Sequence variants of a minibinder against a winged helix-turn-helix regulator

An aromatic side chain, a phenylalanine at the end of a helix, is the landmark of the site examined here on a winged helix-turn-helix transcriptional regulator from Alphaproteobacteria. A 68-residue minibinder is modelled against this site. All structures and binding outcomes below come from computational prediction, and none is measured.

Target sequence: MNINPAELAPKTAEAESFLKALANRHRLMVLCELHKDELSVTKLQETVGLSQSSLSQHLARLREDKLVKTRRESQTIYYSLANENVSRVIGLLYEMFCAQDCGAPARKKPARAARENSGRRSL

Starting binder sequence: SSRFRRYIRRNLGSGVVEWFAINLFEAFHEMAERRLRRGEISEREFRRYERRVFEEALWLLNALRASS

The predicted pose of the binder on its target:
């Protein structure tokens, strides 16, 4: 996937507001988990390791900022990324930082195209 | 505060792109720390990754500043 970091630059008030919403360690962790799959609140709590009250506050902020959406199935509320634009941004960050499994050395796993000597590091 | 946070504030500034880069570093660092505690990666692998996350976050920050 070819990704242009300049798309994240805060050139407008809307872009700056979006970036500010992403600029929290725990919200970024939540968004990265939701990039992988839709998750219930219980599963998010287990995966991110936050207290229920802390997670609830972050999810409320993410809903207010329209970064996530919800779906009710019976007694369970599921969270997912709000739209394709959010997914593209989170995917960019994930590929930059976790394409090699977040700290693991390169492994024998199904190839993801595009990360070999990306050429985006010439600066 | 992290070493990355102190470096950025001391040398580059405290605007929105700096704060974003700081939180990016800290998020991925914490995710890797959790993998270390769960035994999914070794301490050597974690330290190598930590250096790479530092470099990636700094690179992204500089790219964002150049585009602003």
């Amino acid at each position: 996937m070819n990704i242009n970091p300049a798309e994240l630059a805060p050139k407008t008030a809307e872009a700056e507001s979006f970036l500010k919403a992403l600029a929290n360690r725990h919200r970024l962790m939540v968004l990265c988990e939701l990039h992988k799959d839709e998750l219930s609140v219980t599963k998010l709590q287990e995966t991110v390791g936050l207290s229920q009250s802390s997670l609830s506050q972050h999810l409320a902020r993410l809903r207010e900022d329209k970064l996530v959406k919800t779906r009710r199935e019976s007694q369970t509320i599921y969270y997912s990324l709000a739209n394709e634009n959010v997914s593209r941004v989170i995917g960019l960050l994930y590929e930059m930082f976790c394409a090699q499994d977040c700290g693991a050395p390169a492994r024998k796993k199904p190839a993801r195209a595009a990360r070999e000597n990306s050429g985006r590091r010439s600066l | 505060s992290s070493r990355f946070r102190r470096y950025i504030r001391r040398n580059l500034g405290s605007g929105v792109v700096e704060w974003f880069a700081i939180n990016l570093f800290e998020a991925f660092h914490e995710m890797a720390e959790r993998r270390l505690r769960r035994g999914e990666i070794s301490e050597r692998e974690f330290r190598r990754y930590e250096r790479r996350v530092f470099e990636e976050a700094l690179w992204l920050l500089n790219a964002l500043r150049a585009s602003s």

The binder meets the target with its second and third helices, which together enclose target F97. Helix 2 also runs past target L19, A23, R25 and M29, while helix 3 reaches target P5 to A9. Each variant adds mutations to the running best, initially the starting binder.

F28M+R35Y alters helix 2, where F28 lies against target C32, F97 and C98, and R35 hydrogen-bonds to the backbone of target D101 and C102. Relative to the running best, this variant is predicted to bind far worse. No reliable complex emerges, possibly because methionine lacks the ring's broad packing surface or tyrosine cannot reproduce arginine's hydrogen bonds.

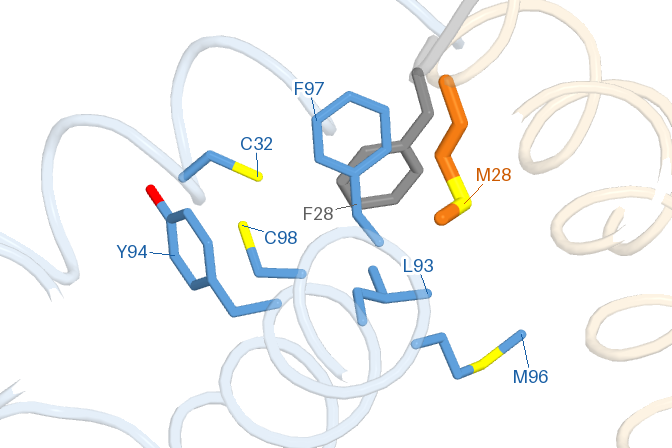
F28M beside target C32, F97 and C98, with the old side chain gray, the new one orange and target residues blue. These views use one predicted model apiece and draw its polar contacts as dashes; only those that persist from model to model count as bonds in the text.

A32L+E45Q changes a residue each in helices 2 and 3, neither in steady contact with the target. With these mutations, the modelled association deteriorates sharply. The binder finds no settled position, a result the contacts do not explain.

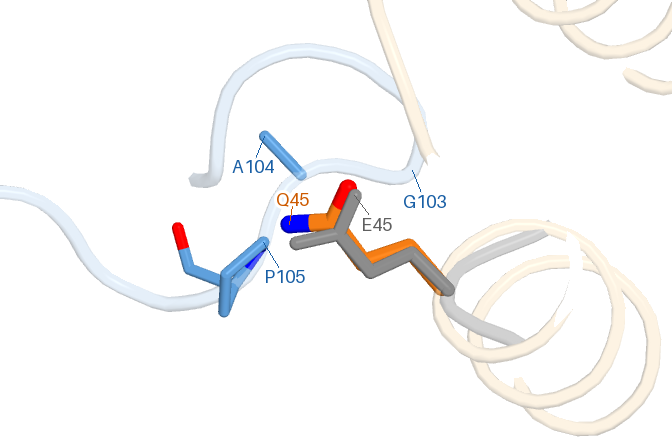
E45Q overlaid on the earlier pose, near target G103, A104 and P105.

A27R+Y49F replaces a helix 2 alanine resting on target R25 and L28, and a helix 3 tyrosine that touches target C102 and hydrogen-bonds to the target F97 backbone. Under these mutations, the interface is expected to become much weaker. The binding geometry is uncertain. Arginine may crowd and repel target R25, while phenylalanine lacks tyrosine's hydrogen-bonding hydroxyl.

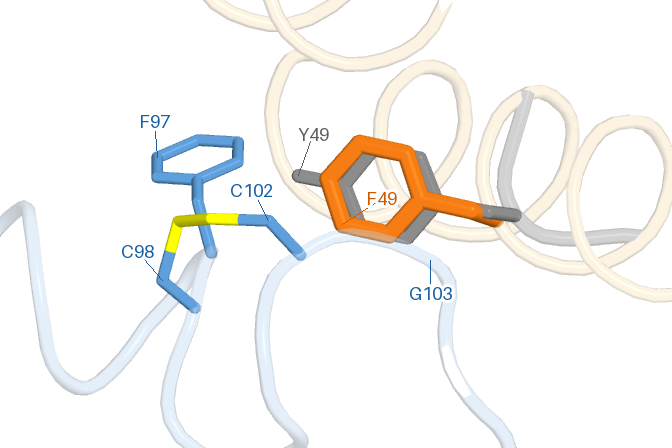
Y49F overlaid on the earlier pose, near target F97 and C102.

E56D+S67A affects helix 3, where E56 touches target F97 and S67 touches target A6. Predicted engagement of the target intensifies, and this variant becomes the running best. Both new residues keep the same partners. Alanine may stabilize the helix and suit the nonpolar target A6, although its effect is not separable from that of E56D.

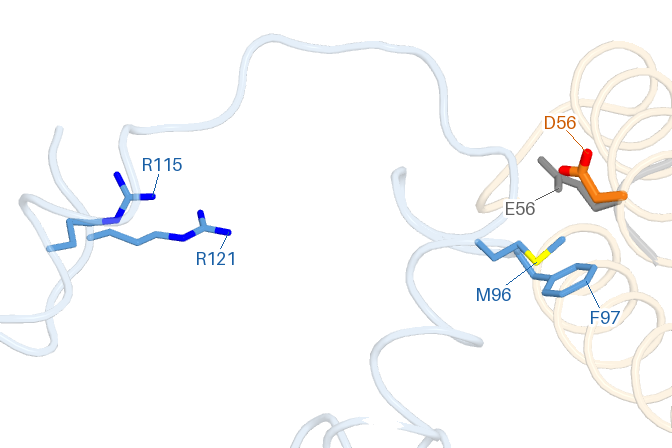
E56D beside target M96 and F97.

N23D+F28M replaces the ring lying against target C32, Y94, F97 and C98, and a helix 2 asparagine that hydrogen-bonds to the backbone of target A23 and R25. Incorporating the pair is predicted to reduce affinity greatly. No dependable binding mode remains. Aspartate lacks the amide's hydrogen-bond donor, which could compound a loss of aromatic packing.

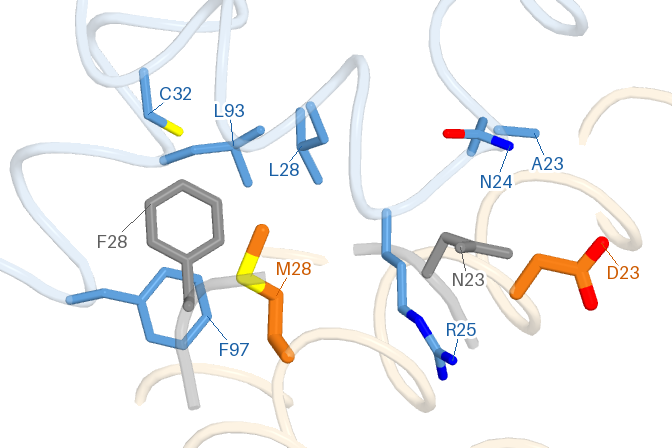
N23D and F28M with target A23, R25, C32 and F97.

E26L+E30F removes two helix 2 glutamates: E26 touches target R25, and E30 forms a salt bridge with it while contacting target M29. Relative to the running best, the variant is computed to bind far worse. Its placement is unresolved, plausibly because nonpolar side chains leave the arginine's charge uncompensated.

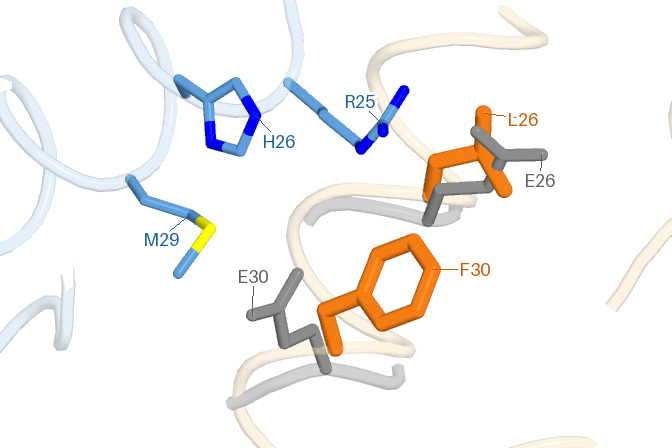
E26L and E30F with target R25, H26 and M29.

E45D+D56F changes helix 3 residues that touch target P105 and F97, respectively. With this pair, the predicted association deteriorates severely. New contacts cannot be assigned. A bulky ring at binder position 56 may disturb the packing around target F97, though the shorter acid at position 45 could also contribute.

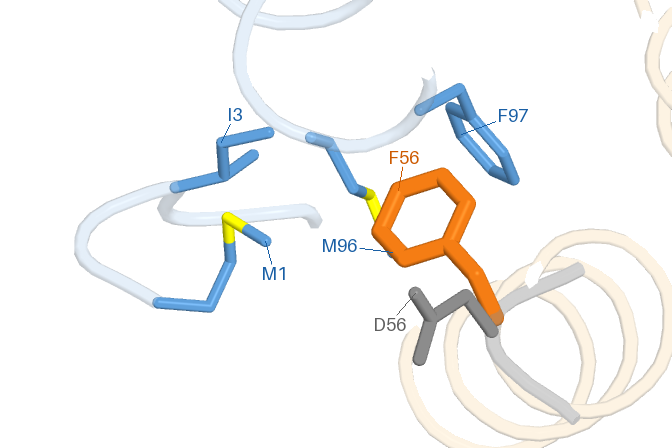
D56F overlaid on the earlier pose, near target M96 and F97.

L24M+A32G alters helix 2, where L24 nestles among target L28, L93 and F97, and A32 only grazes target C102. Under these mutations, the modelled interface becomes much weaker. No well-defined complex forms. Methionine may fit less snugly than branched leucine, and glycine may loosen the helix.

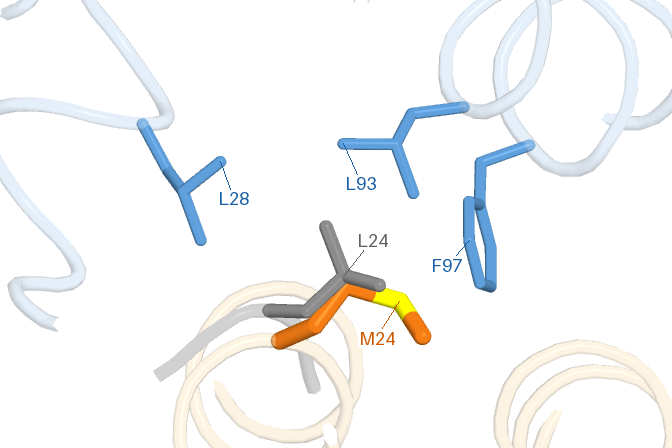
L24M among target L28, L93 and F97.

F20I+E45R replaces the helix 2 ring that contacts target L19, L22, A23 and L93, and reverses a charge beside target P105. Computed engagement of the target wanes steeply. The binder cannot be placed reliably, perhaps because isoleucine covers too little of this hydrophobic patch, although the charge reversal may matter too.

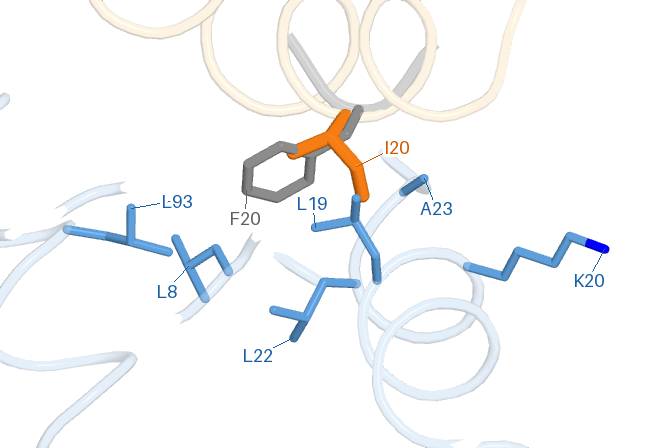
F20I overlaid on the earlier pose, among target L19, L22, A23 and L93.

I8V+D56E trims a helix 1 residue with no steady target contact and restores glutamate where D56 touches target F97. Incorporating these mutations is predicted to boost affinity, and the variant becomes the running best, with S67A retained. V8 makes no lasting contact either, and E56 still touches target F97, so the contacts do not account for the gain.

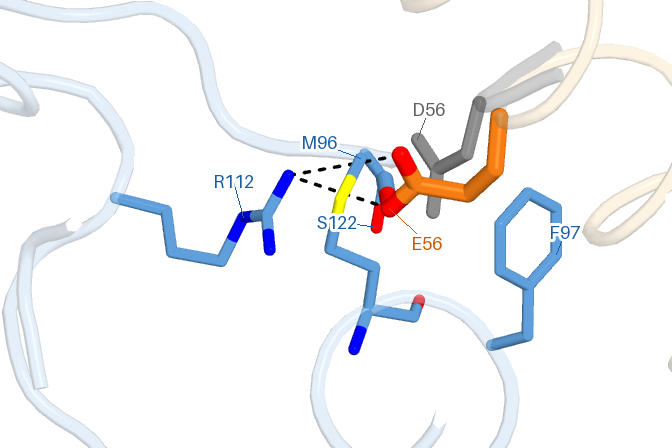
D56E beside target M96 and F97.

F28I+A67I puts isoleucine in place of F28, now against target C32, Y94 and F97, and of A67, against target A6. Relative to the running best, this variant is expected to bind far worse. Its bound arrangement is indeterminate. Isoleucine may be too short to replace the ring, too bulky beside target A6, or both.

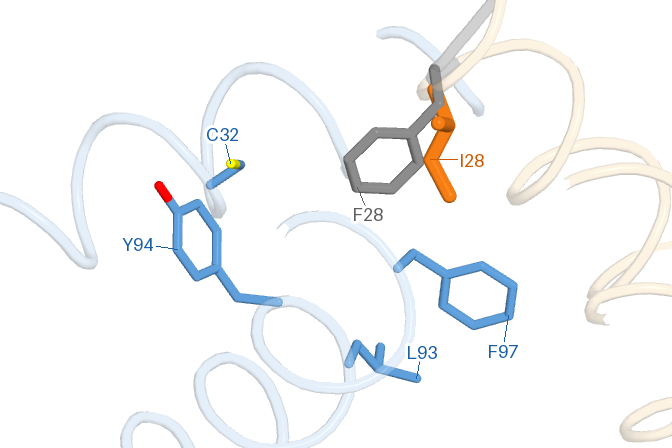
F28I among target C32, Y94 and F97.

F28W+R52Q enlarges that same ring and replaces a helix 3 arginine that hydrogen-bonds to the target F97 backbone. With these mutations, the computed association deteriorates greatly. W28 only brushes target F97, and Q52 scarcely reaches target Q100. Binder M31 loses target C32, and binder Y49 loses its hydrogen bond to target F97. Binder E56 gains a hydrogen bond to target Q100 and binder A63 meets target P5, apparently without compensating. The pattern suggests that an oversized ring, the missing arginine or both unsettle the fit around target F97.

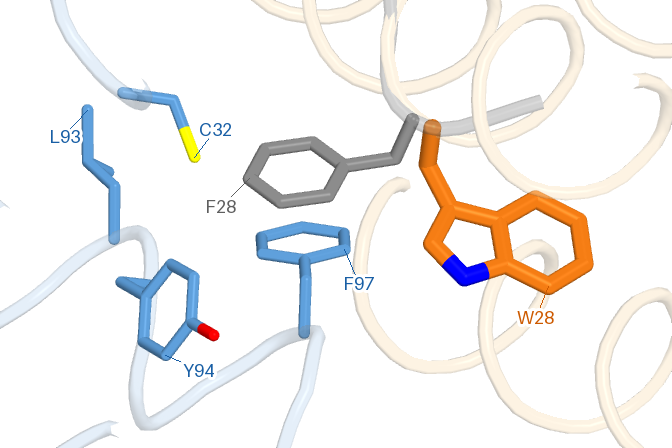
F28W with target C32, L93, Y94 and F97.

A57I+W59E changes helix 3, where A57 sits against target F97 and W59 covers target P5 and M96. Under this pair, the interface is predicted to become far weaker. I57 still touches target F97, as binder L60 now does, but E59 has no steady partner and binder A67 loses target A6. Removing tryptophan's broad nonpolar face is a likely cost, and isoleucine may also displace the helix.

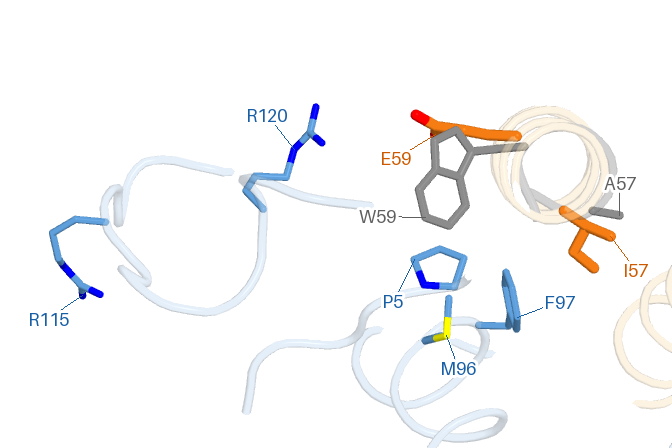
A57I and W59E with target P5, M96 and F97.

R35L+A57Y replaces an arginine touching target C102 and the alanine against target F97. Modelled engagement of the target falls sharply. No credible bound structure results. Both larger residues tried at binder position 57 accompany losses, which suggests limited room, although neither is tested alone.

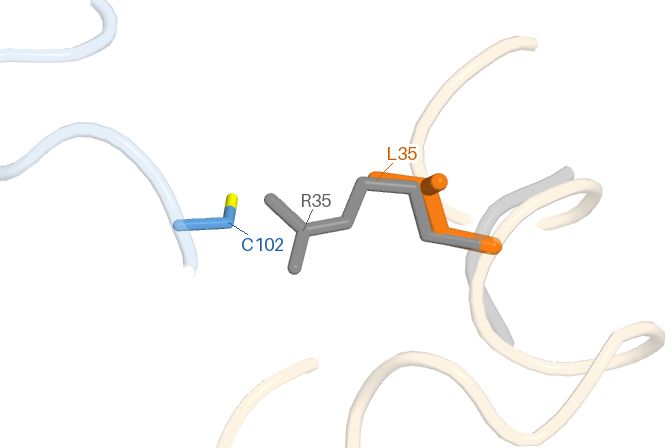
R35L overlaid on the earlier pose, near target C102.

F20Y+R52M adds a hydroxyl to the ring among target L19, L22, A23 and L93, and replaces the arginine bonded to the target F97 backbone. Incorporating both is expected to reduce affinity severely. The complex is poorly defined. Burying a hydroxyl among nonpolar groups may be costly, and methionine's side chain cannot donate the hydrogen bond.

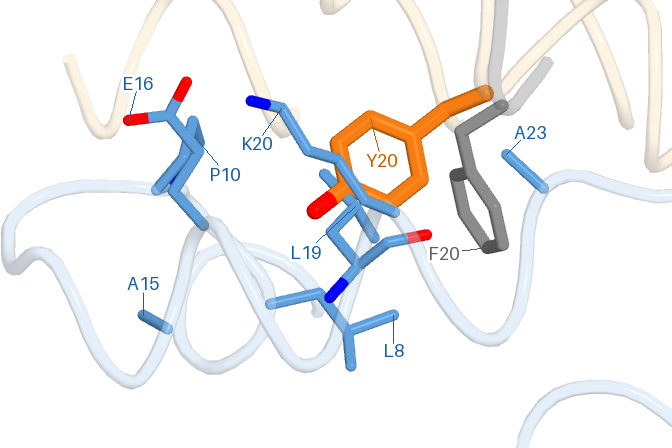
F20Y overlaid on the earlier pose, near target L19, K20 and A23.

L24G+R52M combines the same arginine replacement with removal of the side chain between target L28, L93 and F97. Relative to the running best, predicted binding is far worse. No trustworthy contacts emerge. Glycine probably leaves a cavity and destabilizes helix 2, in addition to any cost of R52M.

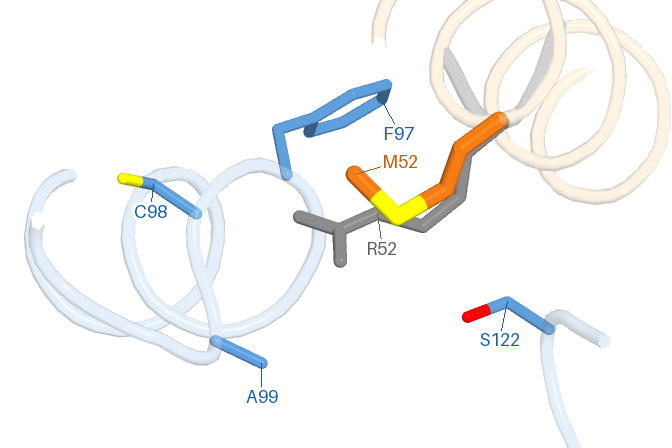
R52M overlaid on the earlier pose, near target F97, C98 and A99.

A27I+A63P replaces the alanine against target R25 and L28, and a helix 3 alanine without steady target contact. With these mutations, the modelled association deteriorates drastically. The binder adopts no clear orientation. Isoleucine may be too large for this close approach, and proline is likely to disrupt helix 3.

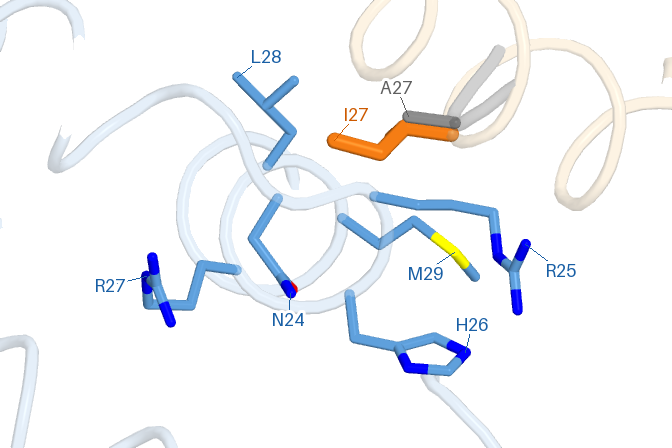
A27I overlaid on the earlier pose, near target R25, L28 and M29.

F28H+E30N changes the ring against target C32, Y94 and F97, and the glutamate that pairs with target R25 and touches target M29. Under this pair, the computed interface becomes much weaker. Its geometry is unresolved. Histidine may be too polar for the pocket, and neutral asparagine cannot sustain a salt bridge.

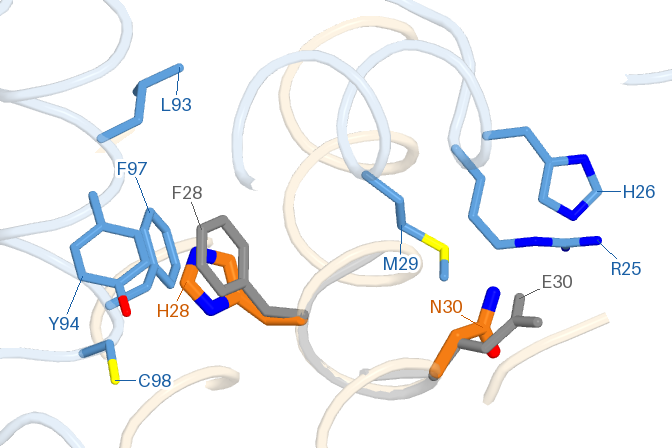
F28H and E30N overlaid on the earlier pose, with target R25, M29, Y94 and F97.

V16P+N23W alters helix 2, where V16 contacts target P10, L19 and K20, and N23 bonds to the backbone of target A23 and R25. Predicted engagement of the target wanes greatly. No convincing placement is found. Tryptophan probably cannot match the compact amide's hydrogen bonds, and proline may reshape the start of the helix.

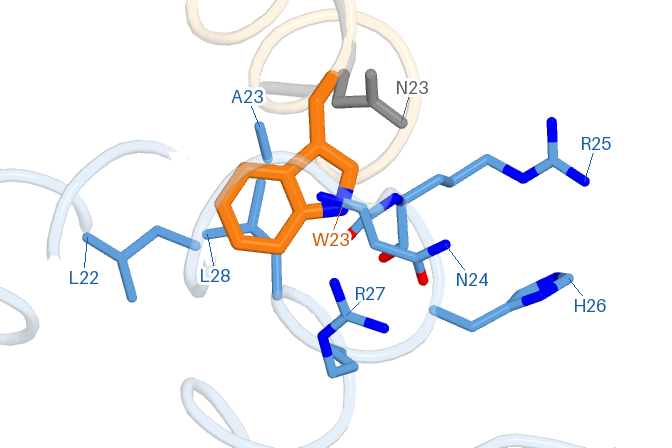
N23W overlaid on the earlier pose, near target A23, N24 and R25.

The best design overall is the starting binder with I8V+S67A, position 56 having returned to glutamate. It is predicted to bind far better than the start, with a confidently modelled interface, although neither mutation is tested alone.

Final binder sequence: SSRFRRYVRRNLGSGVVEWFAINLFEAFHEMAERRLRRGEISEREFRRYERRVFEEALWLLNALRAAS

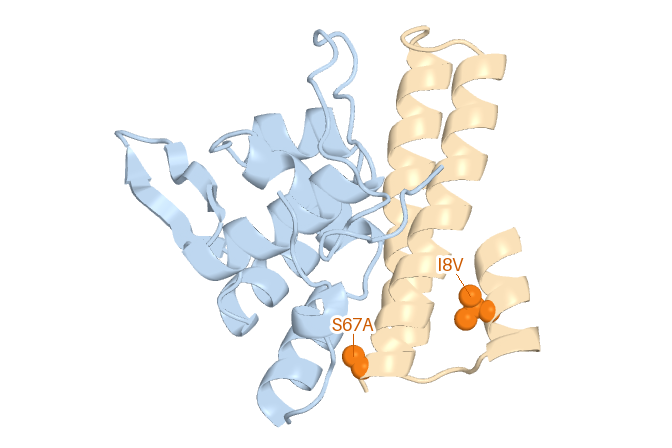
The whole final complex, with the target pale blue, the binder pale orange and the side chains from I8V and S67A as orange spheres.

Because the mutations come in pairs, preferences at single positions remain inferences. The predictions favor a hydrophobic core on binder helix 2: phenylalanine at position 20 against target L19, L22 and L93, leucine at 24 against target L28, L93 and F97, and phenylalanine at 28 against target C32, Y94 and F97. On helix 3, they favor tryptophan at 59 over target P5 and M96. Alanine suits the close approaches at binder positions 27, 57 and 67. The favored polar groups are binder N23 for the backbone of target A23 and R25, binder E26 and E30 beside the charge of target R25, and binder Y49 and R52 as donors to the target F97 backbone. The predictions argue against reshaping the core side chains or making them polar, enlarging the contact alanines, removing those polar partners, and placing glycine or proline in the binding helices.